A binder to this site on ribosomal protein L7Ae from Bacillaceae must cover a largely nonpolar helical face while accommodating the acidic loop beside it. Burying hydrocarbon is generally favorable, but stripping water from a charge is costly unless another partner replaces it. The structures and binding changes described here are a computational model's predictions, not observations.

Target sequence: MLTRGKVNGSTKKLTQMQLTCIWVSDNIIKVLPFILVTLEDMKMSYEKVAQAKSDIIIGTKQTLKAMKNGEVDEVITADDADQSMTFKVADMARQLNIPHTRVASMKELGNACGIDVGAATVAIKQ

Starting nanobody sequence: QVQLQESGGGLVQAGGSLRLSCAVSGISSYAAIMYWYRQAPGKQRELVAIIAFFDKTAYADSAKGRFTISRDNTKNTVYLQMDNLKPEDTAVYYCNALRDLEQYWGQGTQVTVSS

This is the structural model for those sequences.
């Protein structure tokens, strides 16, 4: 038997659900279903962008223009982007009844678009 | 490389306030579930607060009504505002990020509340 160094307080193999359930109060338990559903919804949104390929528009200014022209089926914005810019997209989408999906990460959204930089705003064309 | 660095701990009198900061690098704090934990001497580490996607928050009963977790996307920093501090809040406070089933921990910051 090998003597093993101890790693206190860290269990890297705990699942997201196990970690939450072991240490939550009643108030924290309310967040768990939201976390799990939200992670899956974001994964599907990134995959949808990746599958759209040439049918996407990248960038806030170009997305706003395309929305005005009626060319957009759906807009996606990243929550870690500059909110002054993404608010404009969200507001226009609401006015035009265009579905608006939020994701958490500019980096992941950019990756879904196949670019080396983050994306604040992506539109899927009609 | 993901790094979490806590700051803002110190000595404060009972009834006082402190604001802890957790500077995040290598990932976006919005792309992870962010936690504050604490560990008092001789006790197990306990969860204090969670901030999840889209700023959904939750608190342990001991923190509810006194502590507020928040974050600032321009600084990639997570905060714990602690008000009406009590001696039993004395602990090392840790920032934790959970992303893609991997956890990242900061080194901790000492909070000491004197009577």
């Amino acid at each position: 038997m090998l003597t093993r160094g101890k790693v206190n307080g860290s269990t890297k193999k705990l699942t997201q659900m196990q970690l939450t359930c072991i240490w939550v109060s009643d108030n924290i338990i309310k967040v768990l279903p939201f976390i799990l559903v939200t992670l899956e919804d974001m994964k599907m949104s990134y995959e949808k962008v990746a599958q759209a390929k040439s049918d996407i528009i990248i960038g806030t200014k170009q997305t706003l223009k395309a929305m005005k022209n009626g060319e957009v089926d759906e807009v996606i914005t990243a929550d870690d982007a500059d909110q002054s810019m993404t608010f404009k997209v969200a507001d226009m989408a609401r006015q035009l009844n265009i579905p608006h999906t939020r994701v958490a990460s500019m980096k992941e959204l950019g990756n879904a678009c196949g670019i080396d930089v983050g994306a604040a705003t992506v539109a899927i064309k009609q | 490389q993901v790094q979490l660095q806590e700051s803002g701990g110190g000595l404060v009198q009972a009834g006082g306030s402190l604001r802890l900061s957790c500077a995040v690098s290598g990932i976006s704090s919005y792309a992870a579930i962010m936690y504050w934990y604490r560990q008092a001497p001789g006790k197990q580490r306990e969860l204090v607060a969670i901030i999840a996607f889209f700023d959904k928050t939750a608190y342990a009963d001991s923190a509810k009504g006194r502590f507020t977790i928040s974050r600032d996307n321009t600084k990639n920093t997570v905060y714990l505002q602690m008000d009406n501090l009590k001696p039993e809040d004395t602990a090392v406070y840790y920032c934790n990020a959970l992303r893609d089933l991997e956890q990242y921990w900061g080194q901790g910051t000492q909070v000491t509340v004197s009577s």

Numbering runs sequentially along each chain, not by an antibody scheme. Initially, the binder's CDR2 lies along the target's helical face from Ile28 to Met42, while CDR1 reaches the target's Asp79 and Asp80. Each design makes swaps in the binder and is compared with the template, the best sequence up to that point.

The first design combines Ile33Val with Gln103Tyr and is expected to enhance affinity. In CDR1, the shorter valine preserves packing against target Ile35. In CDR3, glutamine only grazed target Thr11 and Lys12, whereas tyrosine rests on Met17. The binder also shifts, bringing its Ala52 against target Phe34. Either swap could be responsible, and both enter the template.

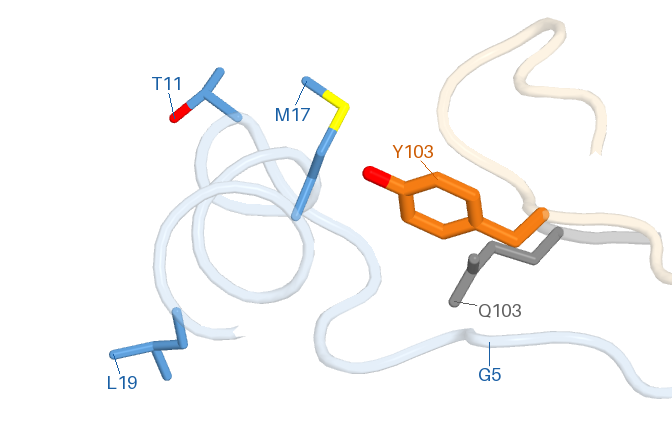
Gln103Tyr, with the old side chain gray, the new one orange, and target residues Thr11, Met17 and Leu19 blue. Dashes in these pictures mark polar contacts in a single prediction; the text counts only contacts that most of the models share.

Glu102Thr with Tyr103Gln is predicted to be neutral. Position 102 has no lasting contact with either side chain, and position 103 loses target Met17 as the pose moves. That contact therefore seems dispensable, unless the threonine compensates. The template is unchanged.

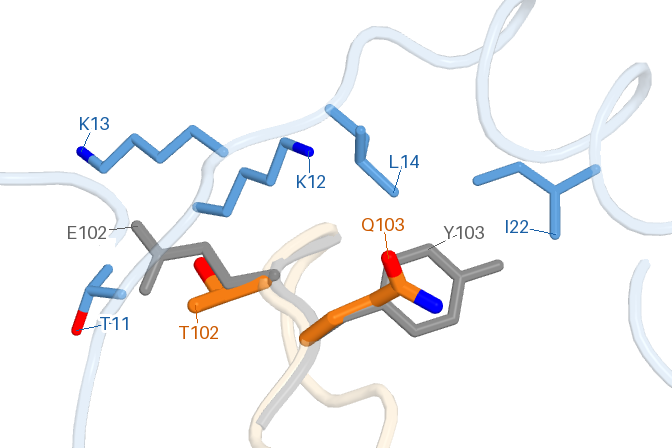
Glu102Thr and Tyr103Gln near target Thr11, Lys12 and Lys13, with the old binder overlaid on the new pose.

Phe53Ile with Tyr103Thr is expected to reduce affinity greatly, and no reliable complex emerges. In the template, CDR2's Phe53 lies against target Thr38, Leu39, Met42 and Ala104. Isoleucine is also hydrophobic, but may lack the reach to cover this patch. Tyrosine's contact with target Met17 is given up too.

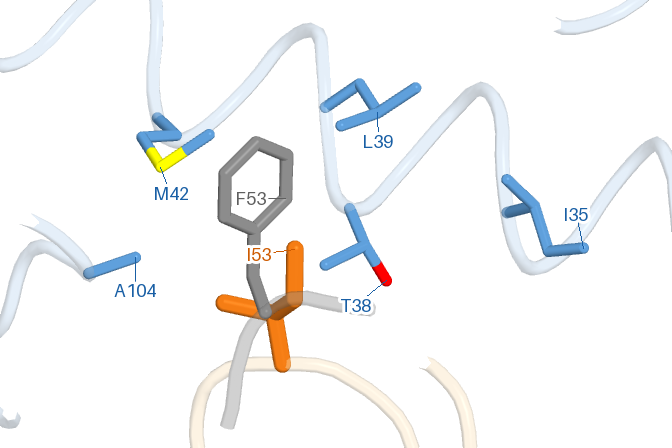
Phe53Ile beside target Thr38, Leu39, Met42 and Ala104.

With Tyr30Trp, Ala52Ser and Leu98Met, predicted binding is far weaker and the pose is uncertain. Tryptophan adds bulk where tyrosine met target Asp79 and Asp80, and serine puts a hydroxyl where alanine met nonpolar Phe34 and Ile35. Both are plausible causes, since Leu98 had no stable contact to lose.

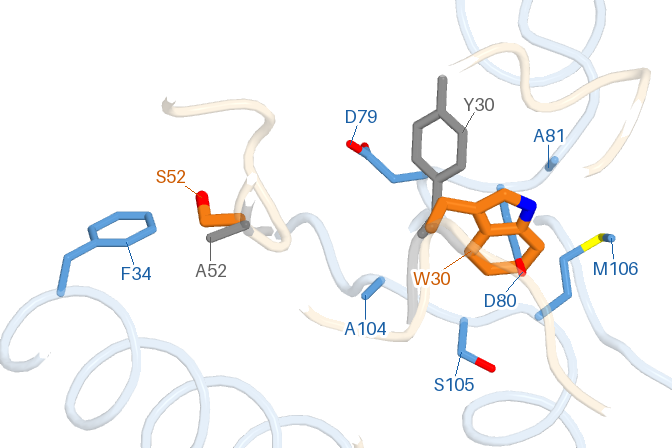
Tyr30Trp and Ala52Ser on the template's pose, near target Phe34, Asp79 and Asp80.

Val33Trp, Phe53Ile and Phe54Ile together are predicted to be strongly deleterious, leaving no dependable binding mode. Phe54 had bridged the target's helical Thr38 and Met42 to its Asp79, Arg102 and Val103. Removing both CDR2 rings probably leaves gaps, while tryptophan may crowd target Ile35.

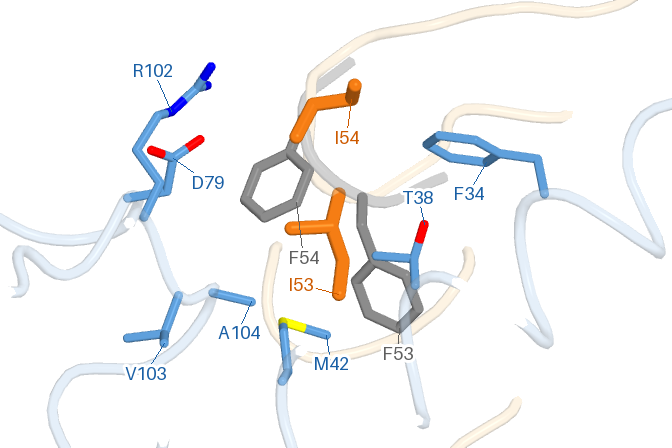
Phe53Ile and Phe54Ile on the template's pose, near target Thr38, Met42 and Arg102.

Ala52Glu with Tyr104Arg is expected to reduce affinity sharply, and the binder cannot be placed with confidence. The binder's Tyr104 had no persistent contact. Suspicion falls on the glutamate, which would push a larger, charged side chain against target Phe34 and Ile35.

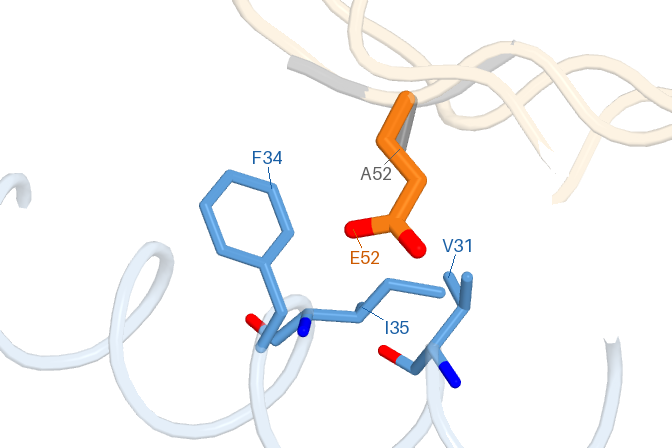
Ala52Glu on the template's pose, beside target Val31, Phe34 and Ile35.

For Phe54Asn, Leu101Thr and Tyr103Phe, predicted binding is much weaker, with no trustworthy pose. Leu101 only brushed target Leu14, and position 103, previously on target Met17, remains aromatic. The likelier cause is exchanging the extensively packed Phe54 ring for a small polar amide.

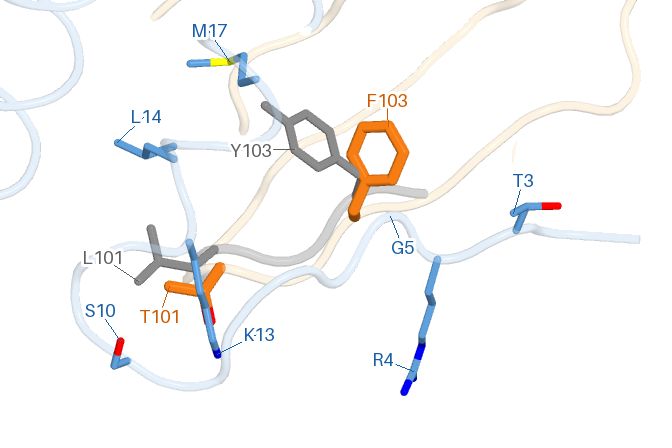
Leu101Thr and Tyr103Phe on the template's pose, near target Lys13, Leu14 and Met17.

Phe53Ile with Leu101Met is predicted to be highly deleterious, again without a credible complex. The methionine conservatively replaces a residue that scarcely reached target Leu14. Phe53Ile has now accompanied large predicted losses with different partners, which implicates the missing ring against target Leu39 and Met42.

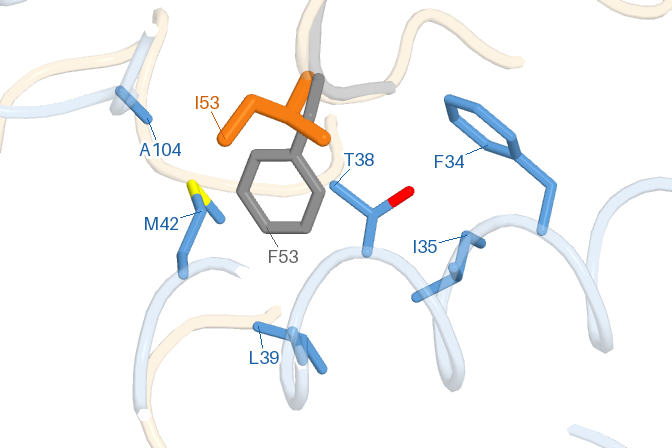
Phe53Ile on the template's pose, among target Thr38, Leu39, Met42 and Ala104.

The combination of Tyr59Phe, Leu98Val and Tyr103Gln is predicted to be beneficial. Position 103 releases target Met17, and position 98 remains without stable contacts. As the binder resettles, position 59 keeps its backbone hydrogen bond to target Ser25 and adds a bond to Asn27. Phenylalanine's side chain cannot make these bonds, so any effect it has is probably indirect. All three swaps join the template.

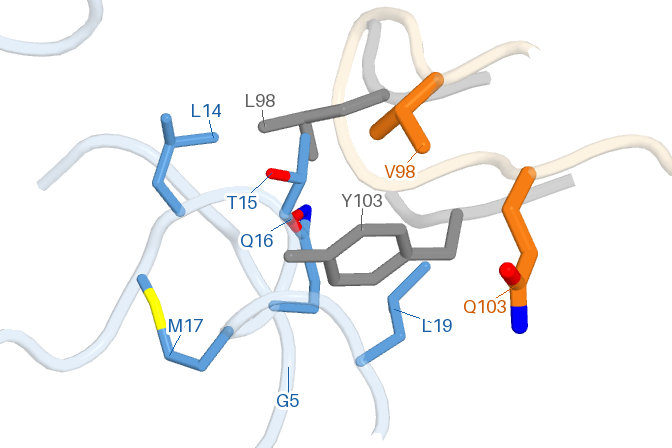
Tyr103Gln and Leu98Val near target Gln16, Met17 and Leu19.

Lys56Ile with Ala58Val is expected to reduce affinity severely, and the pose becomes unreliable. In CDR2, Lys56 lay against target Val31 and Phe34, and Ala58 against Ile28 and Val31. Both replacements branch close to the backbone, so they may fit poorly against the helix despite being nonpolar.

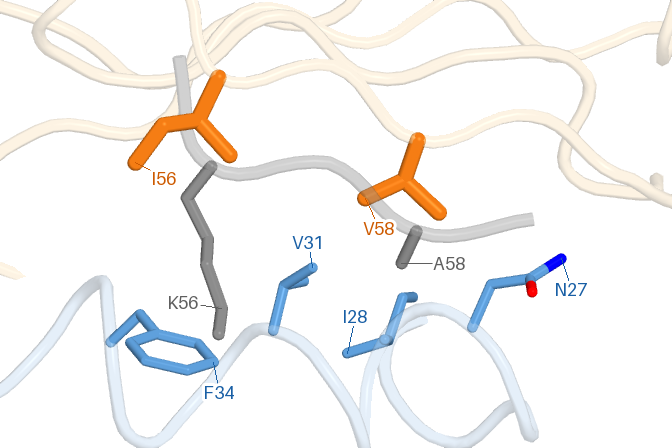
Lys56Ile and Ala58Val beside target Ile28, Val31 and Phe34.

With Tyr35Met and Leu101Ile, predicted binding is weaker. Position 35 trades a glancing contact with target Ile35 for one with Ile22, while position 101 moves from the fringe of target Thr3 to Gly5 onto Lys13. The accompanying shift breaks Phe59's backbone bonds to target Ser25 and Asn27, which may outweigh the new packing.

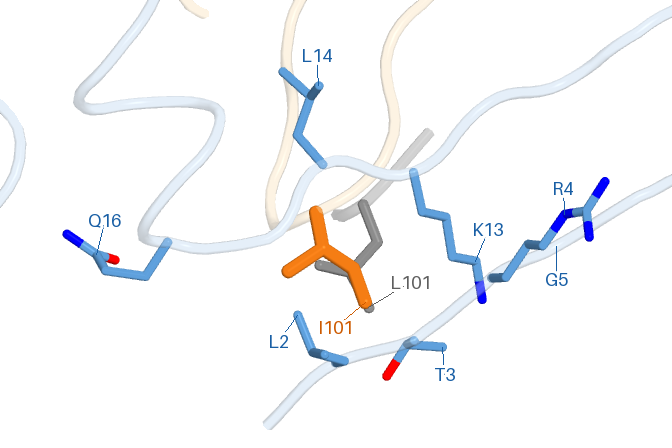
Leu101Ile near target Thr3, Arg4, Gly5 and Lys13.

Tyr30His with Gln103Thr is expected to enhance affinity. Histidine keeps tyrosine's packing on target Asp79 and Asp80, position 103 has no lasting contact before or after, and the binder's Asn73 stops packing on Asp80. A smaller ring may suit the acidic loop, but the contacts do not explain the gain. This design becomes the template.

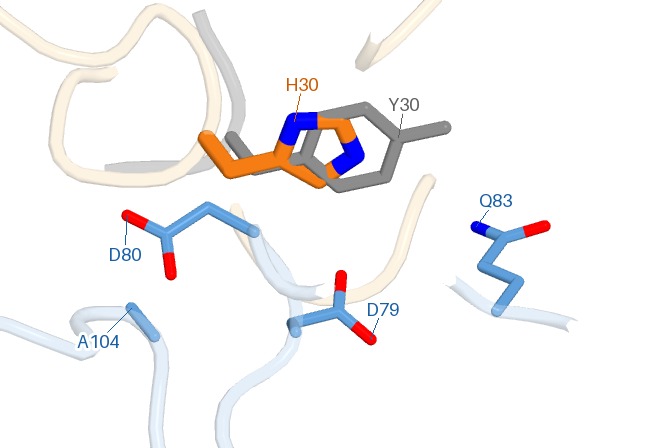
Tyr30His beside target Asp79, Asp80 and Gln83.

Ile50Lys, Phe53Tyr and Asn96Thr are jointly predicted to be very deleterious, and no convincing pose remains. Lysine brings charge to where Ile50 met target Ile28 and Val31, and tyrosine brings a hydroxyl to the patch around Leu39 and Met42. Either could be costly to bury, whereas Asn96 had no steady contact.

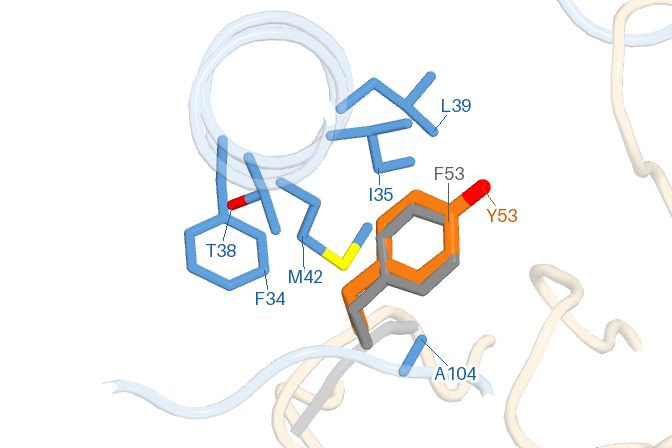
Phe53Tyr on the template's pose, near target Thr38, Leu39 and Met42.

For His30Val with Arg99Ser, predicted binding is stronger. Valine still meets target Asp79 and Asp80, and neither residue at 99 holds a stable contact. The binder's Ala31 now packs against target Ala104 and Ser105, and its Asn73 regains Asp80. Less bulk at 30 may let CDR1 settle closer, although the swaps are not tested separately. Both pass into the template.

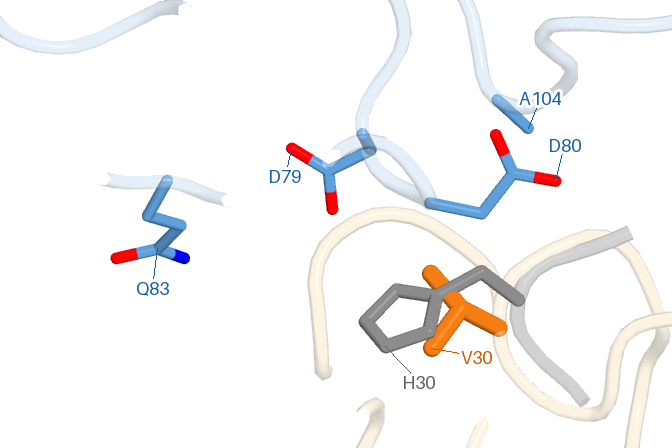
His30Val beside target Asp79, Asp80 and Ala104.

Val30Tyr with Phe59Tyr is expected to reduce affinity. Position 30 still packs on target Asp79 and Asp80, and position 59 retains its backbone bonds to Ser25 and Asn27. The result is consistent with a preference for less bulk at 30, but the unchanged contacts offer no explanation.

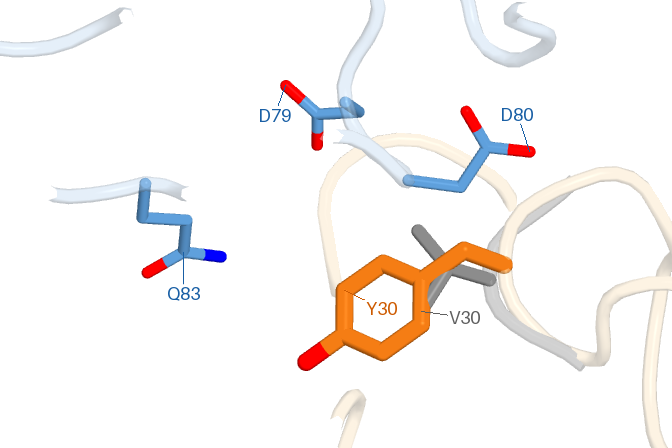
Val30Tyr beside target Asp79, Asp80 and Gln83.

Val30Tyr, Phe53Trp and Thr57Ser are predicted to be markedly deleterious. Tryptophan keeps phenylalanine's partners and also reaches target Ile35, but the binder's Ala52 loses that same residue. Position 30 loses target Asp79, and position 57 still has no regular partner. The larger ring may displace its neighbor, so an added contact need not mean a better fit.

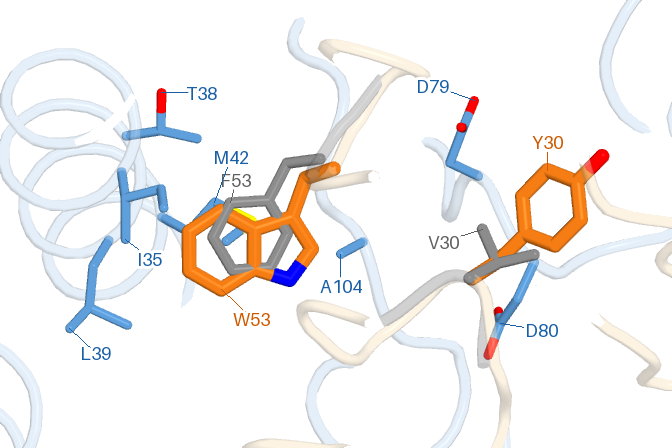
Val30Tyr and Phe53Trp near target Ile35, Leu39, Met42 and Asp80.

With Ala52Val and Val98Leu, predicted binding is far weaker. Position 98 stays without stable contacts, while Val52 adds target Phe34 to its packing on Ile35. The pose shifts, however, separating binder Ala31 from target Ser105, binder Phe53 from target Ala104, and binder Ala58 from target Ile28. Valine appears to act as a wedge.

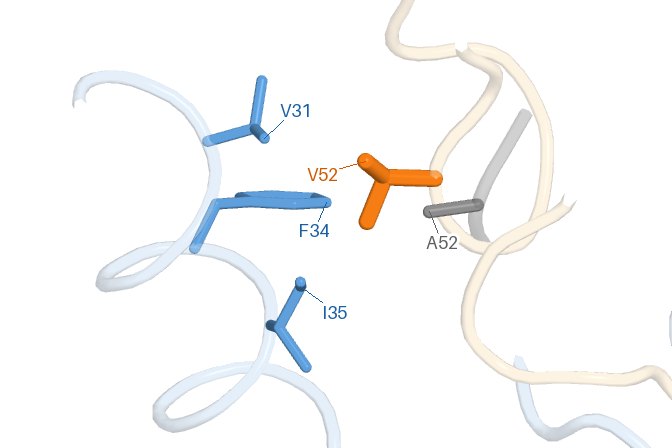
Ala52Val beside target Val31, Phe34 and Ile35.

The best design overall is the template established by His30Val and Arg99Ser. Relative to the start it carries Tyr30Val, Ile33Val, Tyr59Phe, Leu98Val, Arg99Ser and Gln103Thr. Its predicted binding is far stronger, and its interface is modelled with confidence.

Final sequence: QVQLQESGGGLVQAGGSLRLSCAVSGISSVAAVMYWYRQAPGKQRELVAIIAFFDKTAFADSAKGRFTISRDNTKNTVYLQMDNLKPEDTAVYYCNAVSDLETYWGQGTQVTVSS

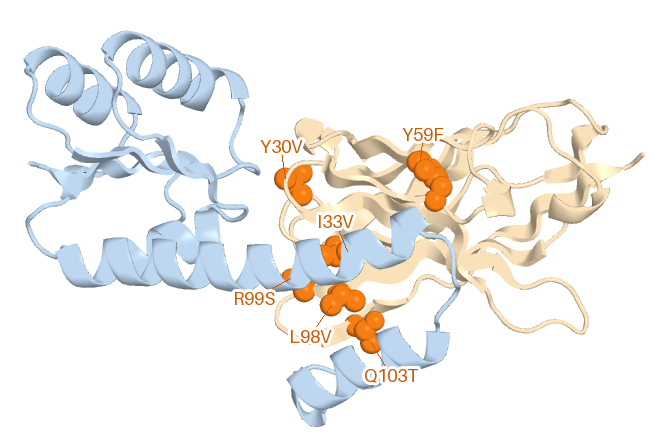
The final complex, with the target pale blue, the binder pale orange, and side chains that differ from the start as orange spheres.

The predictions favor a binder that fits the target's nonpolar helix closely through CDR2, with phenylalanines at 53 and 54 covering the surface from target Thr38 and Met42 to Val103 and Ala104. They favor alanine at 52, where serine, glutamate and valine all accompany large predicted losses. Ile50, Lys56 and Ala58 appear worth keeping along the helix, as do position 59's backbone bonds to target Ser25 and Asn27. In CDR1, compact valines suit position 30 beside the acidic loop and position 33 against target Ile35, while CDR3 seems to contribute little steady contact.

Because every design combines swaps, these preferences remain inferences. They argue against replacing either central phenylalanine, burying charge on the helical face, and adding bulk that gains a local contact at the expense of the surrounding fit.